# Substitutions in a minibinder against a Bacteroidaceae helix-turn-helix protein

The target is a helix-turn-helix domain-containing protein from Bacteroidaceae.

Target sequence: MNLSAHHLTQIVKLVTGQSVSDFIFEMLFSEARNLLTHSKLSIQEIATTLNFSDQSSFGKFFKRKAGVSPVDFRKDIVFVEEE

Starting binder sequence: SNREEKQIIAQIVMMMVLKKLGNGEISKDEAKKLFIEKAEKNGLSKEEALEFKKEVKKKALKKAAEKGIPEGEVSPNDLRSFAFQNLMQEIMSQ

A model of the two together, with the target as the first chain:
Amino acid sequence: MNLSAHHLTQIVKLVTGQSVSDFIFEMLFSEARNLLTHSKLSIQEIATTLNFSDQSSFGKFFKRKAGVSPVDFRKDIVFVEEE
Amino acid sequence: SNREEKQIIAQIVMMMVLKKLGNGEISKDEAKKLFIEKAEKNGLSKEEALEFKKEVKKKALKKAAEKGIPEGEVSPNDLRSFAFQNLMQEIMSQ
């Protein structure tokens, strides 16, 4: 089967109740937090892994979702110790 | 629906369930039940859901092995990450 944008949109909406855009961005945000928390990858390596064009684009995306930069998010995890 | 559509449904459902499991919102047993429930809601039989669950997990574990991560060290968050990466690669290859 050839997966069209329309077909993917229908599947995502039926399964998640979200637009395909919202689903992808929520998954990217979840993946970003996971990599920041559980990996030693640099911020640039995370941006590359998640297919952002550059670290700046990733940083803006992440800050919009989290309210803090990726660097600060990683510092807050270490500061909190357990969360 | 066809096999490819059902595989994509299973991938999305798996990622949703693994997110809840990794966040501690549900137990492992609850995750197994939730996967079947959501897959059936979206048109898979119970047998198809179990089959595609194995396939999605197998592909994600294969990606983990390619990255040098032993199966016993693959967390629910890792599985979700690799399943997501596999889905995106499949979409981008279209």

All structures and effects on binding described here come from computational prediction, not from measurement.

## M16Q+E90A

In the starting binder, M16 on helix 1 rests against target T16, while E90 on helix 4 has no lasting contact with the target. The mutant is expected to be a stronger binder and becomes the current lead.

Q16 only grazes target V15 and T16, and A90 brushes target L8. Elsewhere, binder K19 gains contacts with target M27 and S30, and binder N77 with target H38, while binder M15 leaves target F23. The benefit may come from this resettling, but it cannot be assigned to either substitution.

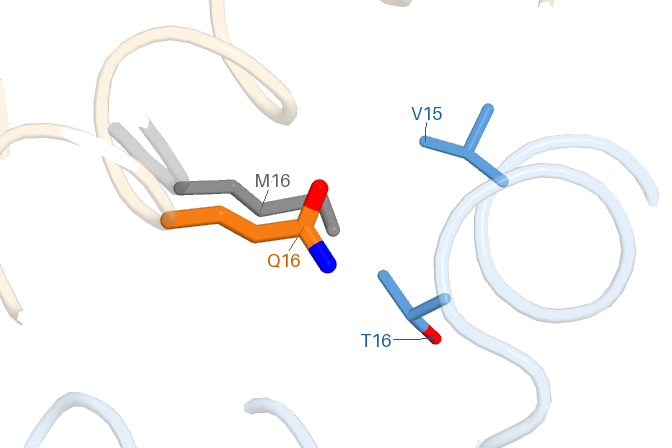
M16Q beside target V15 and T16, with the old side chain in gray, the new one in orange and target residues in blue. In every panel, a dashed line is a polar contact in that particular model; the text goes by what most predictions agree on, which may be fewer bonds.

## I9T+F84Y

Binder I9, on helix 1, touches target V15, and F84, on helix 4, lies against target M27, L28, E31 and L50. Predicted affinity is essentially unchanged, so neither substitution is kept.

T9 makes only slight contact with target I11 and V15, while Y84 retains all four partners. Tyrosine preserves the aromatic ring, which probably explains why the packing survives.

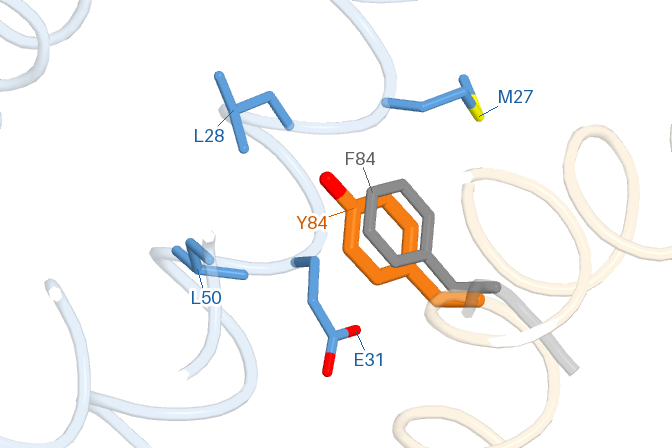
F84Y with target M27, L28, E31 and L50.

## E4A+N42L

Binder E4, near the start of helix 1, contacts target M1, and N42 on helix 2 contacts target V15. This mutant comes out behind in the prediction and is set aside.

A4 hardly reaches target M1 and L3, whereas L42 meets both L14 and V15. Binder R80 loses its salt bridge to target E31, and binder K19 leaves target M27 and S30. These distant losses may outweigh the added hydrophobic contact, though either substitution could be responsible.

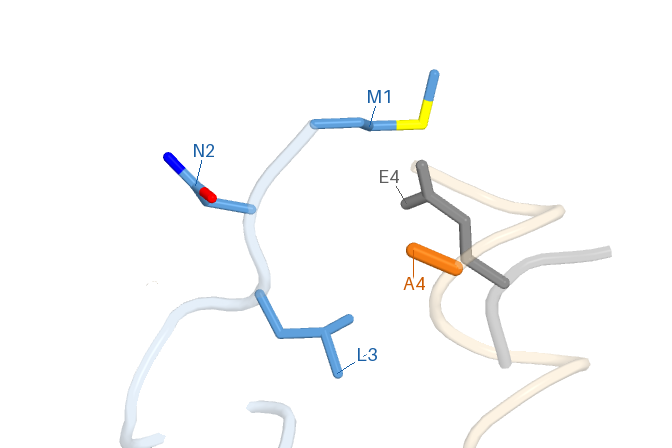
E4A near target M1, N2 and L3.

## S81N

On binder helix 4, S81 forms a hydrogen bond with target E31. Replacing it with asparagine is expected to hurt, and serine stays.

N81 keeps only a marginal contact with E31, and binder K19 and N77 also lose contacts. Asparagine can donate hydrogen bonds, but its longer side chain probably cannot place the donor where the serine hydroxyl sits.

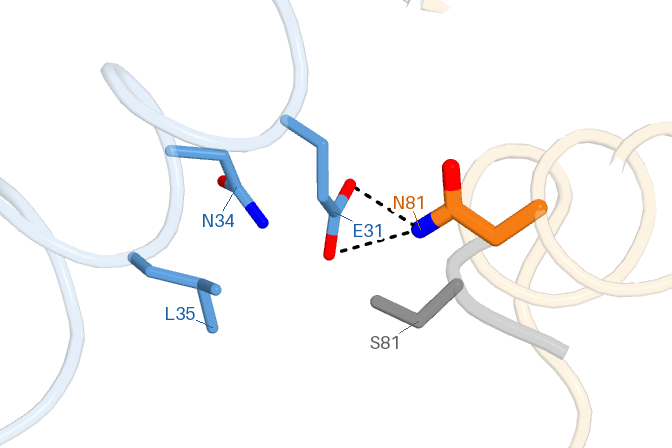
S81N with target E31, N34 and L35.

## I91L

Binder I91, late in helix 4, sits against target F23. With leucine here, predicted affinity increases, and the substitution joins M16Q+E90A in the current lead.

L91 touches target I24 as well as F23, and binder M88 gains a contact with target M27. Leucine is the same size as isoleucine but branches one carbon farther from the backbone. That shape seems to fit this hydrophobic patch better, and it also favors a helix.

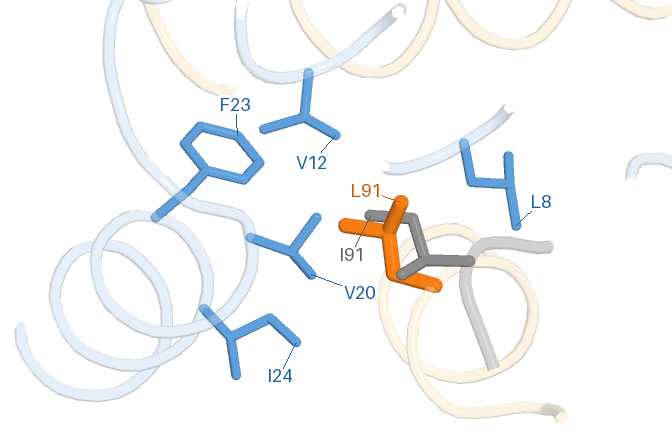
I91L among target L8, V12, V20, F23 and I24.

## E4L

In the current lead, binder E4 touches target M1 and L3. The leucine mutant is expected to be a much weaker binder and is dropped.

L4 contacts target N2 and L3, while binder I8 leaves target L8 and binder N23 loses a hydrogen bond to target R33. The local contacts do not explain so large an effect. Both mutants that remove E4 fall behind, so its charge may matter, perhaps by stabilizing the start of the helix or attracting the target's amino terminus.

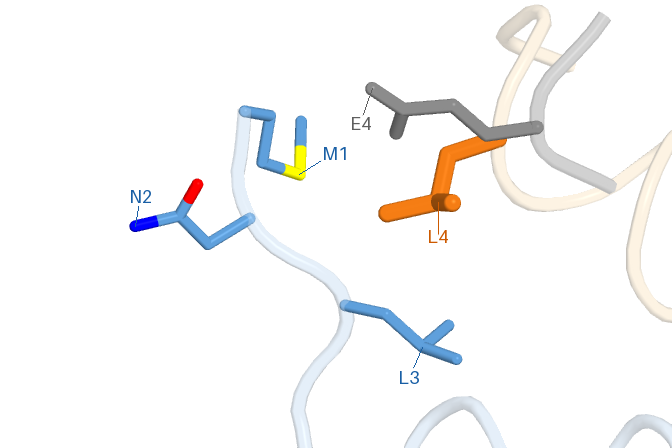
E4L beside target M1, N2 and L3.

## K19Q

Binder K19, on helix 1, lies along target E26, M27 and S30 and forms a salt bridge with E26. Glutamine comes out about level in the prediction, and the current lead keeps lysine.

Q19 still touches M27 and S30, but the salt bridge is gone. That ion pair apparently adds little, as is common when charged groups are also well solvated by water.

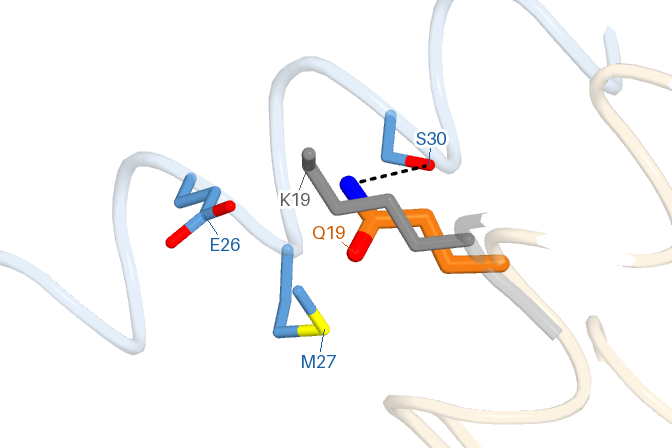
K19Q with target E26, M27 and S30.

## L91V

Binder L91 spans target F23 and I24. Predicted affinity decreases with valine, so leucine remains.

V91 loses both partners and merely brushes target L8. The salt bridge from binder R80 to target E31 also disappears. Valine is a carbon smaller and probably too short to fill the patch, so hydrophobic character alone does not seem sufficient.

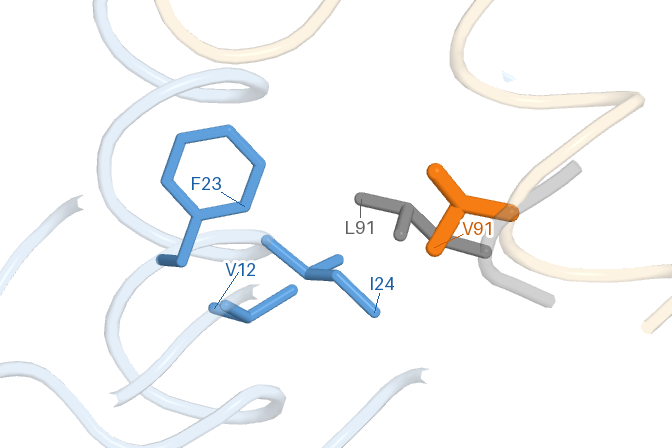
L91V near target V12, F23 and I24.

## Q94D

Q94, the binder's last residue, lies beyond helix 4 and just grazes target A5. Aspartate is expected neither to help nor to hurt, and it is not adopted.

D94 makes contact with target A5 and L8. A chain end is often mobile, which may be why these additional contacts count for little.

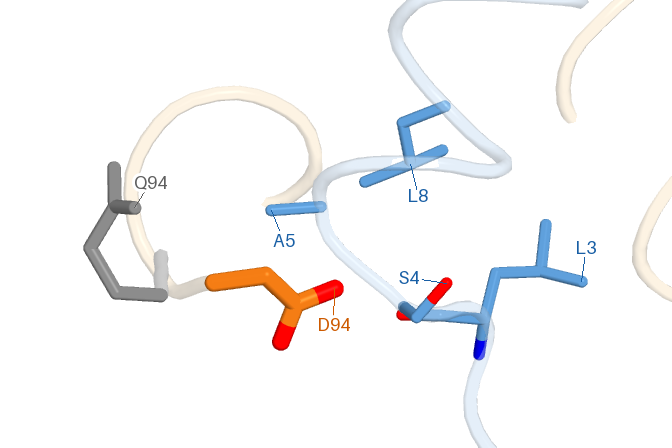
Q94D with target L3, S4, A5 and L8.

## Q94R

The same binder glutamine, in light contact with target A5, now becomes arginine. Predicted affinity holds steady, and the current lead is unchanged.

R94 rests on target L8, while binder I8 loses target L3 and binder M88 loses target M27. Since opposite charges give similar results, charge at this terminus appears unimportant.

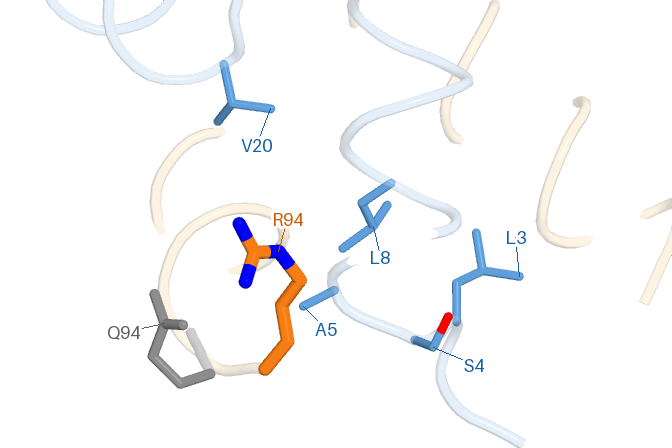
Q94R with target L3, S4, A5, L8 and V20.

## I12H+N77L

Binder I12, on helix 1, nestles against target V12, V15 and F23, and N77, on helix 4, touches target H38. The mutant comes out far behind in the prediction and is discarded.

The binder no longer adopts a reliable position on the target, so its new contacts cannot be read. A bulky, polar histidine ring may fit poorly among three hydrophobic side chains, but a contribution from N77L cannot be excluded.

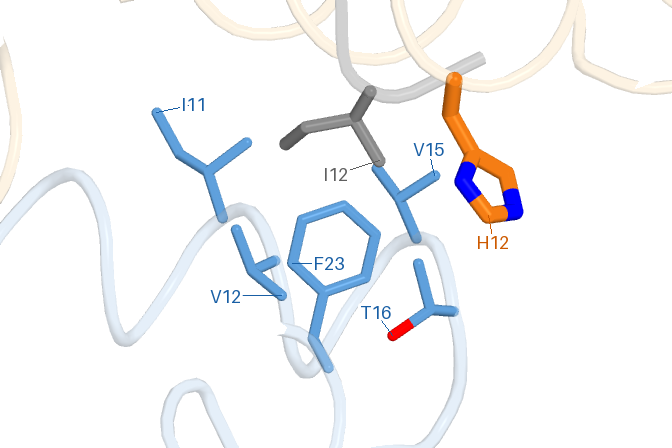
I12H with target I11, V12, V15, T16 and F23.

## K19H+R80L

Binder K19 touches target M27 and S30 and pairs with E26. On helix 4, R80 forms a salt bridge with target E31, hydrogen bonds to S30 and touches N34. Together the substitutions are expected to hurt greatly, and neither is kept.

H19 retains M27 and hydrogen bonds to S30, while L80 only skims those two residues. Both salt bridges are lost. Because K19Q tolerates losing the one to E26, R80L is the likelier cause, although histidine may carry its own cost.

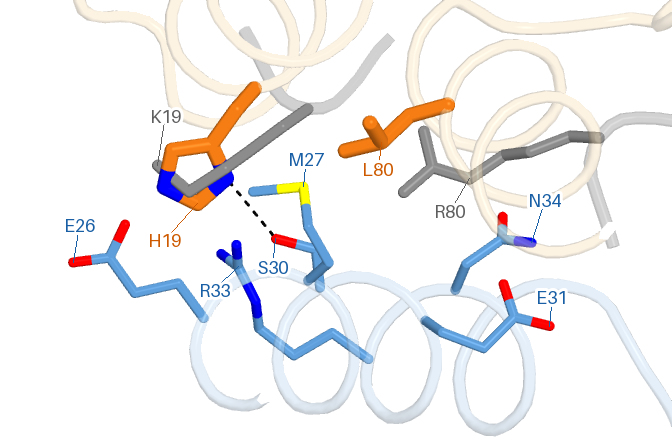
K19H+R80L with target E26, M27, S30, E31, R33 and N34.

## R80Q

Here binder R80, with its links to target S30, E31 and N34, changes alone. The glutamine mutant is expected to be a weaker binder, so arginine stays.

Q80 keeps only a faint contact with N34, and binder L91 slips off target I24. Glutamine is polar but shorter and uncharged. Together with the leucine result, this suggests that the position needs arginine's reach and positive charge to engage E31.

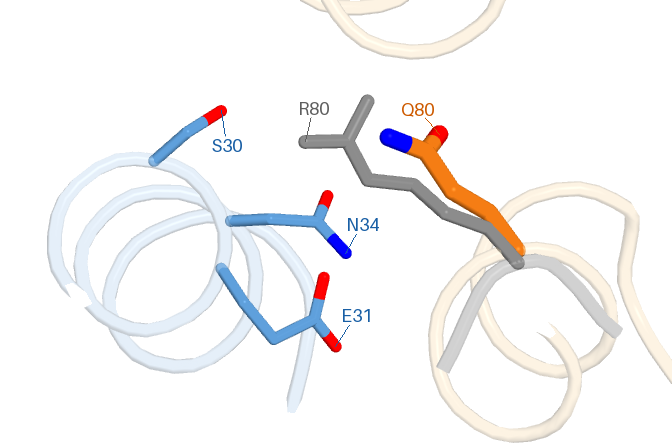
R80Q beside target S30, E31 and N34.

## E5R+L91E

Binder E5, on helix 1, hydrogen bonds to target H7 and touches H7 and I11, while L91 covers target F23 and I24. Predicted affinity decreases sharply, and the mutant is set aside.

The binder shifts on the target. R5 retains only I11, E91 scarcely reaches target S4, and binder I8 loses target L3 and L8. Burying a carboxylate against a hydrophobic patch is costly and could drive the shift, though the lost hydrogen bond to H7 may also matter.

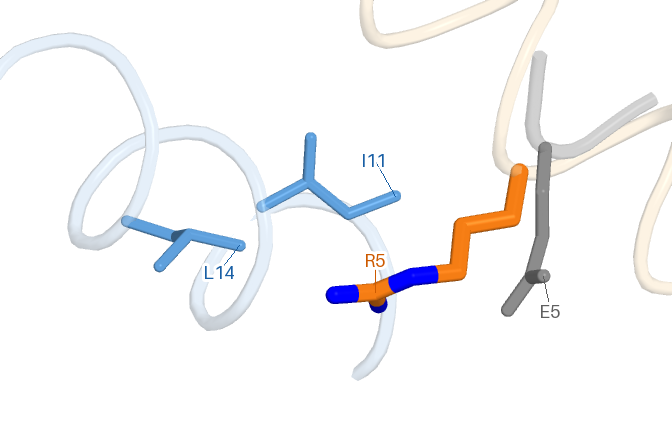
E5R near target I11 and L14, with the old binder laid onto the new pose.

## M88Q+L91N

One turn apart on binder helix 4, M88 contacts target I24 and M27, and L91 contacts target F23 and I24. This mutant is expected to be a far weaker binder and is not carried forward.

No dependable binding arrangement emerges. Two polar amides replace nonpolar side chains over one continuous hydrophobic surface, probably removing an anchor. Their separate effects are unknown.

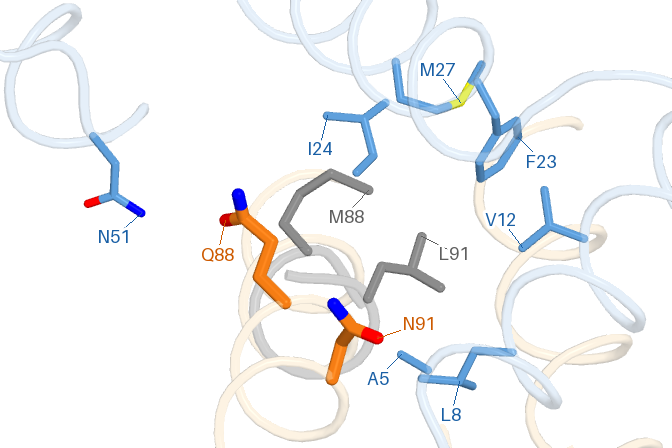
M88Q+L91N laid onto the earlier design's pose, with target A5, L8, V12, F23, I24, M27 and N51.

## I12T+N23D

On binder helix 1, I12 touches target V12, V15 and F23, and N23 hydrogen bonds to target R33. The mutant comes out ahead in the prediction, and both substitutions enter the current lead.

D23 now forms a salt bridge with R33. T12 gives up V12 but keeps V15 and F23, and binder M15 gains target F23 and M27, although binder F84 loses target L28 and L50. The new charge pair is a plausible benefit, and the smaller threonine may let helix 1 settle closer. Neither substitution is tested alone.

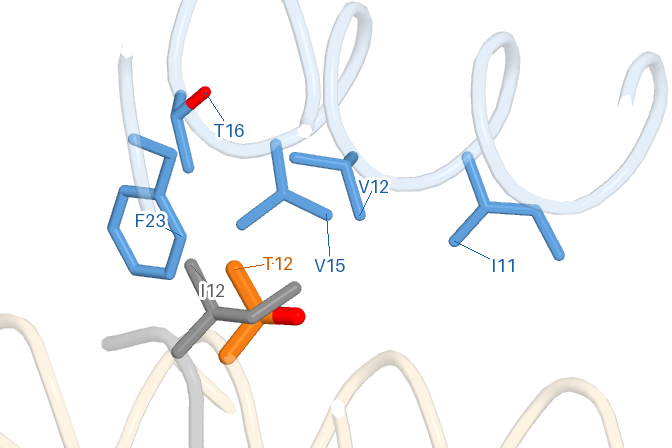
I12T among target I11, V12, V15, T16 and F23.

## Q85D+Q94D

Binder Q85, on helix 4, hydrogen bonds to target E31 and touches T49, while Q94 now rests on target L8. The pair is expected to hurt substantially and is dropped.

Neither aspartate holds a lasting contact, and binder F84 also loses target E31. Q94D alone makes little difference in an earlier lead, which points toward Q85D. Its negative charge probably repels E31.

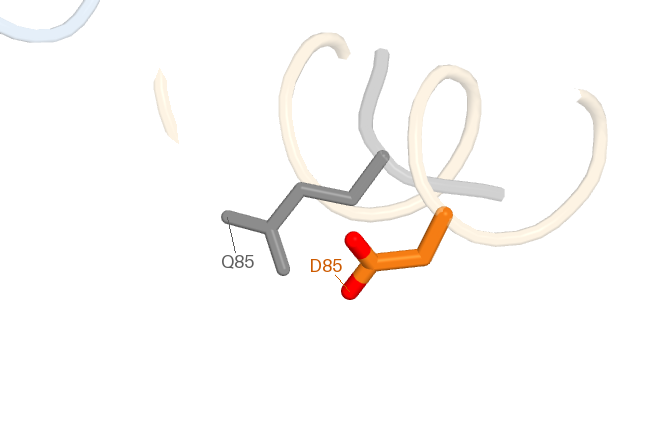
Q85D, with the old binder laid onto the new pose and no target residue close enough to be drawn.

## N42Y+F84M

Binder N42 now only grazes target V15, and F84 contacts target M27 and E31. Predicted affinity increases, and this mutant becomes the current lead.

Y42 lies against target L14 and V15, while M84 keeps both of phenylalanine's partners. Binder Q85 loses its hydrogen bond to target E31, so that bond appears dispensable. The tyrosine ring may cover the hydrophobic surface well, but leucine reaches the same residues in E4A+N42L, which falls behind. Flexible methionine may also fit better, and the two contributions cannot be separated.

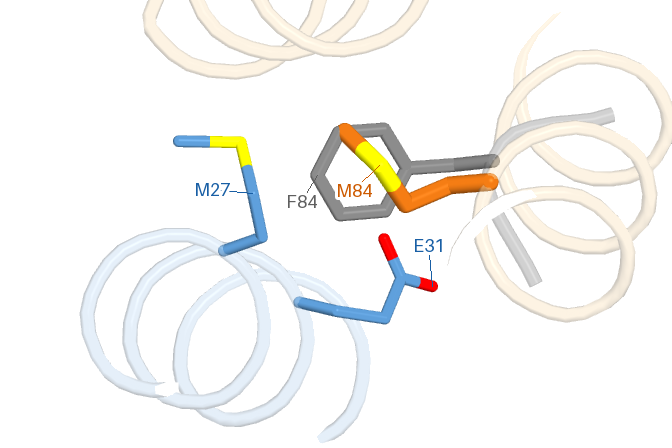
F84M against target M27 and E31.

## The final design

The best design carries I12T+M16Q+N23D+N42Y+F84M+E90A+I91L. It has a confidently modelled interface and is expected to be a much stronger binder than the starting design.

Final binder sequence: SNREEKQIIAQTVMMQVLKKLGDGEISKDEAKKLFIEKAEKYGLSKEEALEFKKEVKKKALKKAAEKGIPEGEVSPNDLRSFAMQNLMQALMSQ

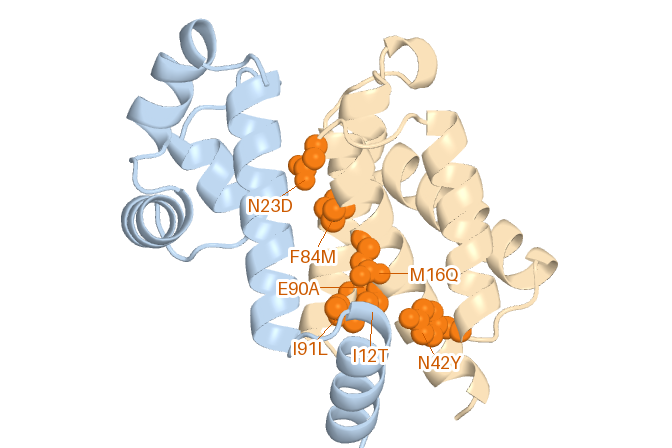
The whole final complex, with the target in pale blue, the binder in pale orange and side chains that differ from the start as orange spheres.

## What this target wants from a binder

The predictions favor nonpolar cover for target F23, I24, M27 and L28, supplied by binder M15, M84, M88, L91 and M92. Position 91 gives the clearest evidence: leucine outperforms isoleucine and valine, and both mutants with a polar residue there fall far behind. On the neighboring surface, binder I8 covers target L8 and I11, while a compact threonine at 12 and tyrosine at 42 meet target V15, each adopted as part of a pair.

Among polar contacts, the predictions favor arginine at binder position 80 and serine at 81, both directed at target E31. Aspartate at 23 complements target R33, and glutamate at 4 is worth keeping although its role is unclear. Binder position 19 tolerates glutamine, and 94 accepts either charge.

The changes to avoid are shortening binder L91, making the side chains at 88 and 91 polar, and disturbing the bonds from 80 and 81 to target E31. Histidine at binder position 12 and aspartate at 85 are also suspect, though each appears only in a double mutant.